Biochemist: This site on elongation factor P mixes exposed greasy and aromatic side chains with acidic ones. How does a helical minibinder cover such a surface?

The target is: MAALIEAISIKRKMFFEFEDTPFHCLDAEVSTPTARGGQTLVRLKMRNLITRAVFDKTFKAGDKFKEPDLVMVQASYLYSDGDGSHFMDQESYETLTLDGEMVGDALDFLVEGAIIQIQKFNGNPIGLQLPTHVELEVTYTEPGARGDTASGNVTKPAKLETGIEIRVPLFIKEGEKVKVSTETREFAGRA

The starting binder is: GRRMSKKEKEEMEKRLRKLIRKVMLEGISEEALEELKSLNEEKFQLLLKARAKESTKLAKEIGDKEKKKKAFKQAMKAVKLARKAIRERQ

Here is the predicted structure of the unmutated complex.
Amino acid sequence: MAALIEAISIKRKMFFEFEDTPFHCLDAEVSTPTARGGQTLVRLKMRNLITRAVFDKTFKAGDKFKEPDLVMVQASYLYSDGDGSHFMDQESYETLTLDGEMVGDALDFLVEGAIIQIQKFNGNPIGLQLPTHVELEVTYTEPGARGDTASGNVTKPAKLETGIEIRVPLFIKEGEKVKVSTETREFAGRA
Amino acid sequence: GRRMSKKEKEEMEKRLRKLIRKVMLEGISEEALEELKSLNEEKFQLLLKARAKESTKLAKEIGDKEKKKKAFKQAMKAVKLARKAIRERQ
């Protein structure tokens, strides 16, 4: 039995199903009628969770929507090939395959076995969410021991095990694991 | 080196599935370790695919939650050992 929610109950950060598609409410404004007995209206700023497009739409306060069947699952990265990127659901141990559009640049932060969150709608993957930080091994960087006494803000390039390059403090050595912000793509500390 | 034919890849994948299955059920033997350390990049990609297939299969066969966790942990260890060995040869 699907739960129904009214437009007036939808607030920022809530999810709702509209036209068989899951949406994320980014903002809600309620417009109360004057003394004439008009209808209360709700203006929603809403993001389509599949296409990522943002819309502004106005509904009657009593308009009803389904609560979407959205589930976040923990999955480990297995490998990528021409068919996509393959992950293993950590509870069911089923293989989940995400296409290149869904994964995007996330592969820059994924080593075999990395744990991520995958969002499913009606049992199908629709996207992934990286942890805010990942630990990656430095595979190449120049020695910088003398430089760290000259300036506290001096950085150097470092190549990571996933193939990406970031700037790190001079004291970081090859073979060391570092924290990397998946949001900024920057060094975020020693592991 | 010479790249493998389609038929050679299929035979290698079958061999690697047997290898990874044994690792998952019994752990990494000395013979398994030698084979894992000998893989080139092409064979390593086949190992990754073999591991994914065997993981799906064993998830259905193993009922005990702790045995499942151990098996998948042993498979990950094998993958990491093989990747480290490849990196050390470069």

Structural biologist: Every structure and effect on binding here is computed, not measured.

Biochemist: What does the binder mutation Arg83Met do?

Structural biologist: Arg83, on helix 4, forms a salt bridge with target Glu112. Without it the modelled interface deteriorates sharply. No reliable pose emerges, suggesting that this acidic loop needs a positive partner.

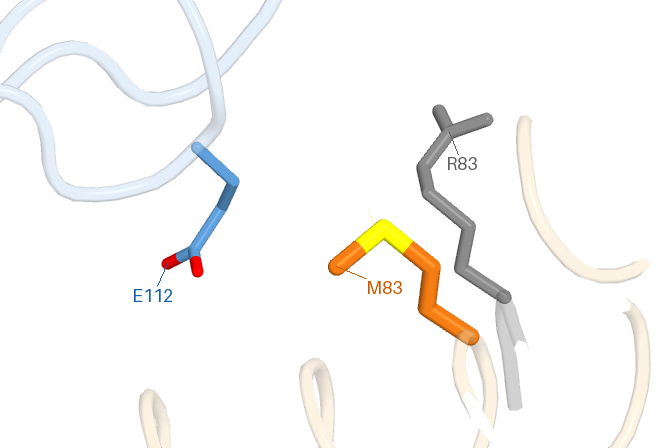
Arg83Met beside target Glu112, with the old side chain gray, the new one orange and target residues blue. Here and below, any dashes link polar atoms that lie close in one sampled model; a bond that most other predictions lack is treated as absent in the text.

Biochemist: And Phe44Arg with Met76Thr?

Structural biologist: Phe44, on helix 3, grazes target Glu112, while Met76, on helix 4, rests against Glu112 and Gly113. The modelled interface improves, making this the current lead. Arg44 pairs with Glu112, and Thr76 keeps only a light touch. Binder Phe72 also reaches target Ser76, and binder Arg83 bridges to target Glu161. Added charge pairing may help, but neither mutation is isolated.

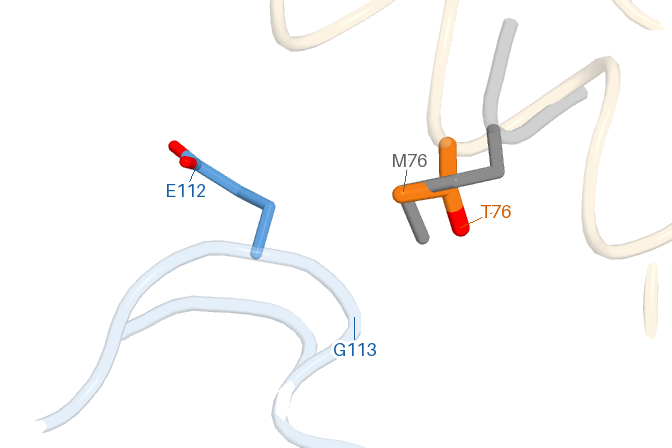
Met76Thr with target Glu112 and Gly113.

Biochemist: What about Thr76Lys?

Structural biologist: Thr76 only skims those two loop residues. A large deterioration follows. Lys76 finds no stable partner, and contacts with target Ser76, Leu78 and Met88 are lost. A charge may be poorly tolerated beside that hydrophobic patch.

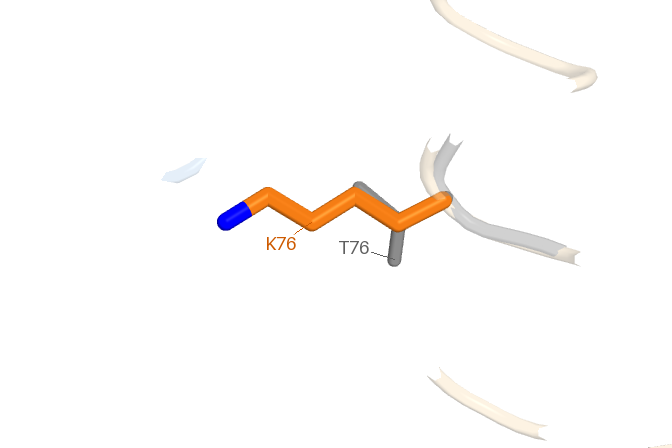
Thr76Lys, with the two binders superimposed.

Biochemist: Suppose Arg51His, Lys68Arg, Phe72Gln and Arg87Glu come together?

Structural biologist: Arg51, on helix 3, touches target Leu78. On helix 4, Lys68 meets target Tyr93, Phe72 covers target Ser76, Leu78, Met88 and Tyr93, and Arg87 meets target Thr139. The modelled interface deteriorates greatly. The binder docks differently, with His51 on Met88, Arg68 paired with target Asp81, Gln72 on target Tyr79 and Glu87 unengaged. Losing the aromatic ring is one plausible cause among several.

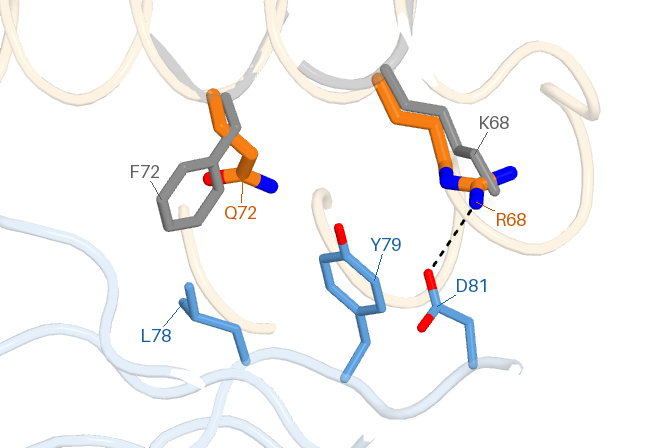
Phe72Gln and Lys68Arg with target Leu78, Tyr79 and Asp81.

Biochemist: How do Leu48Phe, Lys49Tyr, Ser55Lys and Ala59Met fare?

Structural biologist: All lie on helix 3, where Leu48 and Lys49 contact target Tyr79, Ser55 target Met88, and Ala59 target Tyr93. This trial brings a steep deterioration, with no dependable placement. Four larger side chains may overcrowd this face.

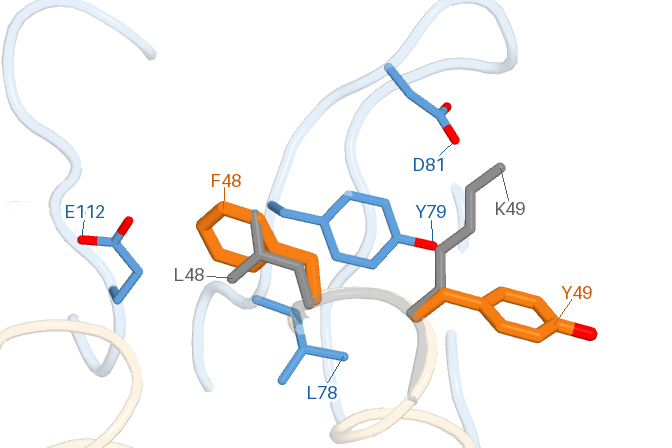
Leu48Phe and Lys49Tyr overlaid near target Leu78, Tyr79, Asp81 and Glu112.

Biochemist: And Gln45Lys with Arg87Thr?

Structural biologist: Gln45, on helix 3, brushes target Tyr79 and Ser80, and Arg87 leans on target Thr139. The modelled interface deteriorates severely, leaving the pose uncertain. Threonine may lack arginine's reach, though these few contacts hardly explain so large an effect.

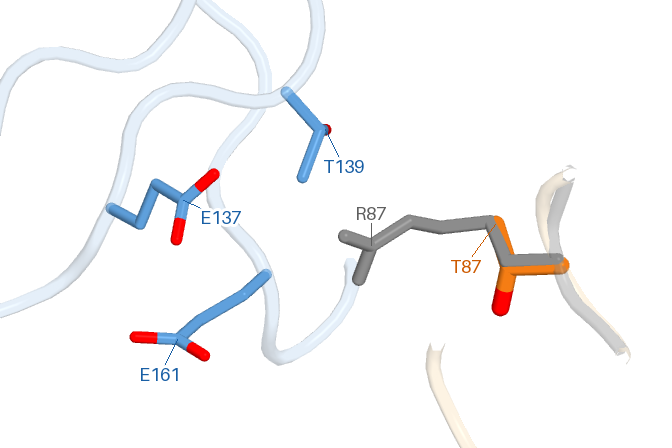
Arg87Thr overlaid near target Glu137, Thr139 and Glu161.

Biochemist: What happens with Thr56Ile and Arg83Tyr?

Structural biologist: Thr56, on helix 3, hydrogen-bonds to the backbone of target Tyr93. Arg83 pairs with target Glu112 and Glu161 and bonds to the latter's backbone. The deterioration is large, and no convincing pose remains. Isoleucine lacks the hydroxyl and tyrosine the charge; judging by Arg83Met, the lost charge could suffice.

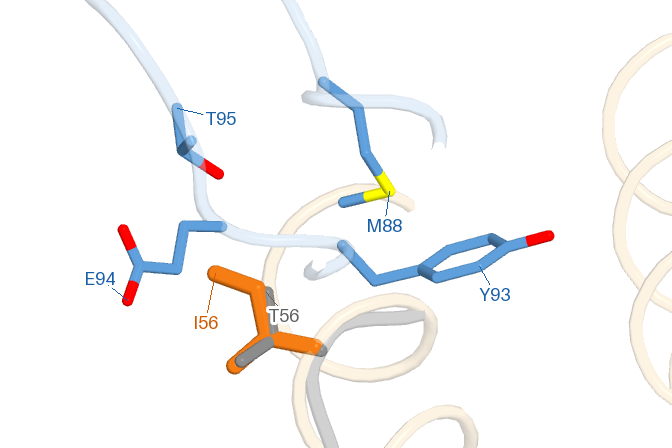
Thr56Ile overlaid near target Met88, Tyr93, Glu94 and Thr95.

Biochemist: What does Lys80Arg do?

Structural biologist: Lys80, on helix 4, lies against target Glu112. Here the modelled interface improves, and the mutation joins the current lead. Arg80 keeps that contact and adds a hydrogen bond to the Glu112 backbone, probably because its guanidinium group offers more donors with the same charge.

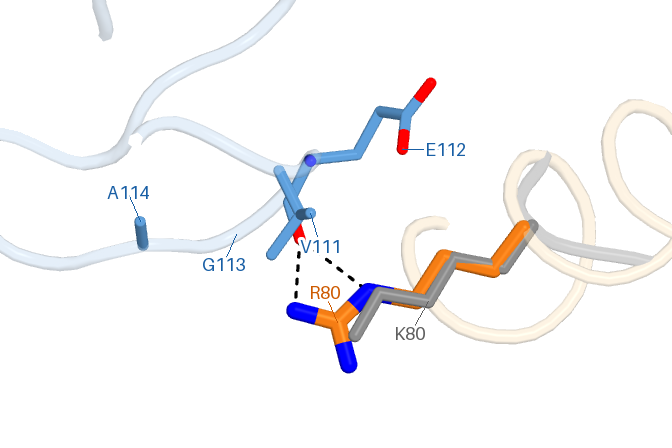
Lys80Arg with target Val111, Glu112, Gly113 and Ala114.

Biochemist: How about Arg44Phe, Arg51Val, Ser55Met and Thr76Met?

Structural biologist: Arg44 bridges to target Glu112, Arg51 touches target Leu78, Ser55 meets target Met88, and Thr76 skims target Glu112 and Gly113. The modelled interface improves, so all four carry forward. Phe44 rests on Glu112, Val51 grazes Leu78, Met55 spans target Met88 and Tyr93, and Met76 covers Leu78, Glu112 and Gly113. Elsewhere, the binder gains contacts with target Gln90, Val111 and the Tyr93 backbone, but loses Arg80's backbone bond and Arg83's bridge to target Glu161. Fuller hydrophobic packing plausibly outweighs the polar losses, though no single mutation can take the credit.

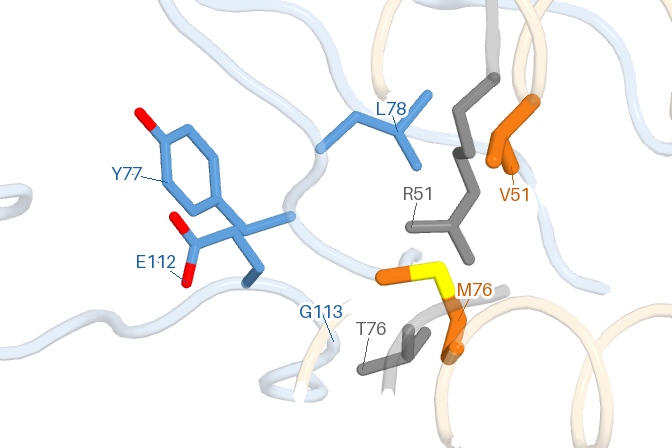
Thr76Met and Arg51Val with target Tyr77, Leu78, Glu112 and Gly113.

Biochemist: And Met76Asp?

Structural biologist: Met76 lies across target Leu78, Glu112 and Gly113. With aspartate the modelled interface deteriorates drastically, and the binder has no trustworthy placement. A short carboxylate probably sacrifices packing while repelling Glu112.

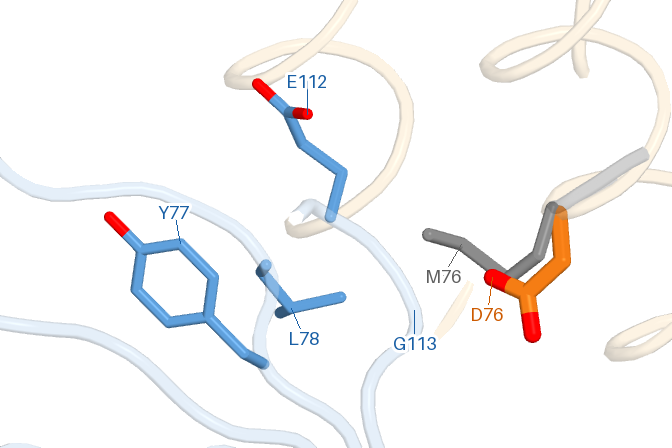
Met76Asp with target Tyr77, Leu78, Glu112 and Gly113.

Biochemist: What comes of Lys7Glu with Thr56Arg?

Structural biologist: Lys7, on helix 1, has no lasting target contact, and Thr56 bonds to the backbone of target Tyr93. The modelled interface is essentially unchanged, so the current lead stays. Glu7 is also unengaged, while Arg56 forms a salt bridge with target Glu94, apparently an even exchange of polar contacts.

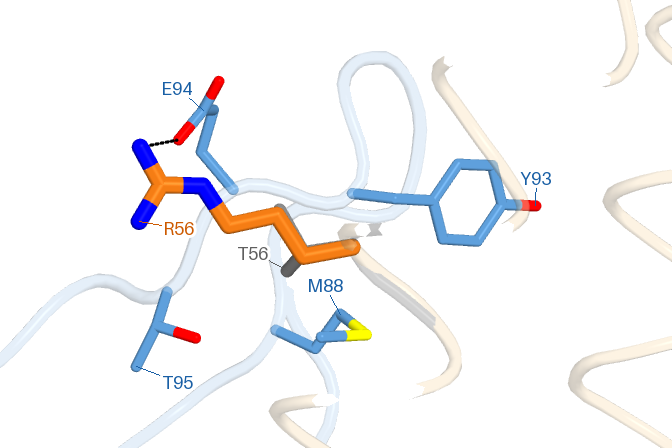
Thr56Arg with target Met88, Tyr93, Glu94 and Thr95.

Biochemist: And Met55Ala with Met76Glu?

Structural biologist: Met55 covers target Met88 and Tyr93, and Met76 target Leu78, Glu112 and Gly113. Replacing both causes a major deterioration. The pose shifts, with Glu76 hydrogen-bonding to target Thr95 and Ala55 just brushing Leu78 and Met88. This fits an intolerance of charge at binder position 76, though the smaller alanine may contribute.

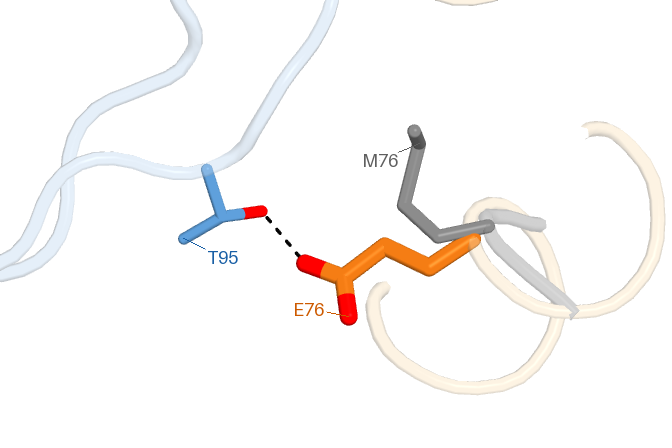
Met76Glu with target Thr95.

Biochemist: What about Phe44Asn and Phe72Met?

Structural biologist: Phe44 sits on target Glu112, and Phe72 among target Ser76, Leu78, Met88, Gln90 and Tyr93. The modelled interface deteriorates heavily. Asn44 scarcely reaches Glu112, and Met72 retains only Tyr93. Binder Met55 and Thr56 lose Tyr93, and binder Lys65 loses its salt bridge to target Glu91. The broad ring at 72 may seat its neighbours too, although both mutations could matter.

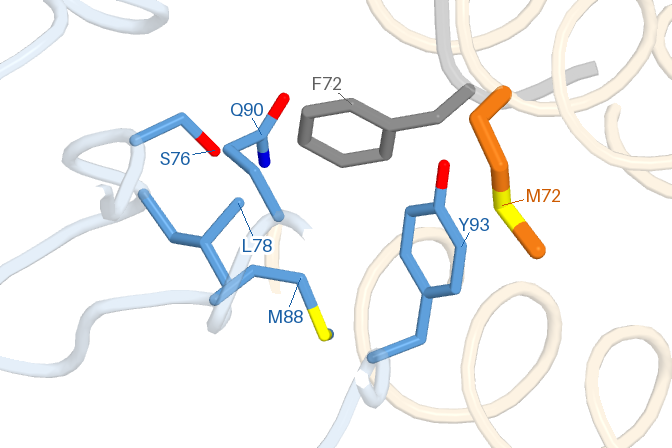
Phe72Met with target Ser76, Leu78, Met88, Gln90 and Tyr93.

Biochemist: How does the trial of Met55Leu, Ala59Thr, Lys65Asn and Phe72Gln go?

Structural biologist: Met55 and Phe72 share the patch around target Met88, Ala59 touches target Tyr93, and Lys65, on helix 4, pairs with target Glu91. The modelled interface deteriorates. Leu55 keeps only Met88, Thr59 stays on Tyr93, Asn65 grazes it, and Gln72 hydrogen-bonds to target Ser76 and Gln90. Binder Arg80 regains its backbone bond, but Thr56 loses its own, and Phe44 and Leu48 leave target Glu112. The new hydrogen bonds seem not to repay the lost packing and salt bridge.

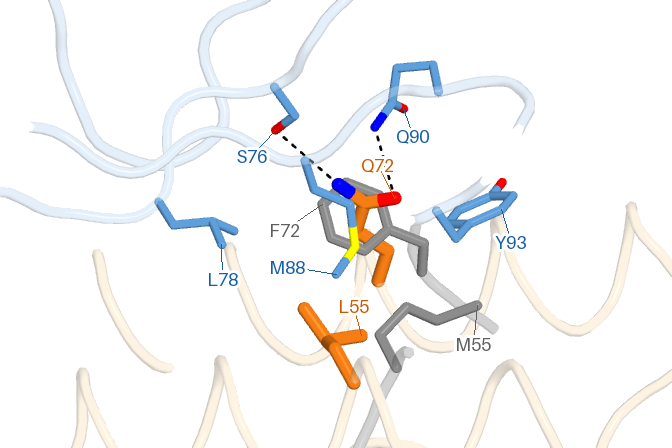
Phe72Gln and Met55Leu with target Ser76, Leu78, Met88, Gln90 and Tyr93.

Biochemist: And Ala52Ser with Met55Leu?

Structural biologist: Ala52, on helix 3, lightly touches target Leu78, Met88 and Thr95, while Met55 spans target Met88 and Tyr93. The result is a deterioration. Ser52 adds a faint contact with target Tyr79, and Leu55 misses Tyr93. Binder Phe44, Leu48 and Thr56 lose the same contacts as in the previous trial, so the branched leucine is suspect, though it never appears alone.

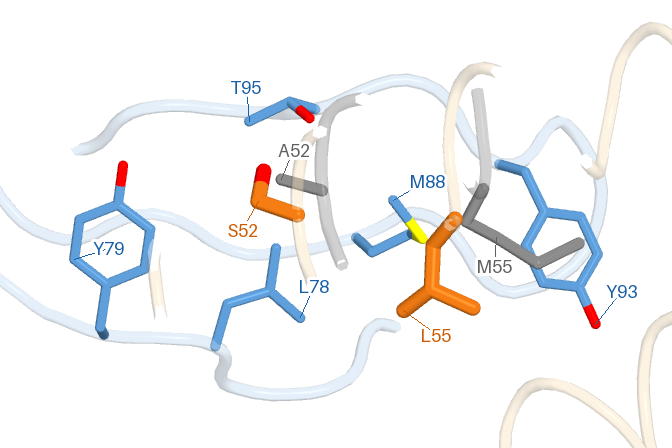
Ala52Ser and Met55Leu with target Leu78, Tyr79, Met88, Tyr93 and Thr95.

Biochemist: Which design is best overall?

Structural biologist: The current lead, which differs from the start by Arg51Val, Ser55Met and Lys80Arg. Its modelled interface is greatly improved over the start and confidently predicted.

Its sequence is: GRRMSKKEKEEMEKRLRKLIRKVMLEGISEEALEELKSLNEEKFQLLLKAVAKEMTKLAKEIGDKEKKKKAFKQAMKAVRLARKAIRERQ

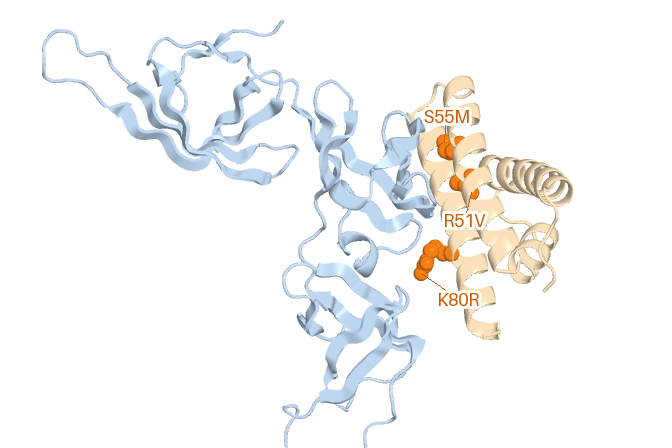
The final complex, with the target pale blue, the binder pale orange and side chains differing from the start as orange spheres.

Biochemist: So what does this target want from a binder?

Structural biologist: The predictions favor hydrophobic cover over target Leu78, Met88 and Tyr93, supplied by the binder's aromatic Phe72 and flexible Met55 and Met76, with binder Leu48 and Lys49 against target Tyr79. They also favor binder arginines at 80, 83 and 87 around target Glu112 and Glu161. Binder position 56 accepts threonine or arginine, each making a polar contact. They argue against placing a charge at 76 or replacing Arg83 and, less certainly because those mutations come in groups, against losing the ring at 72, putting leucine or alanine at 55, or crowding helix 3.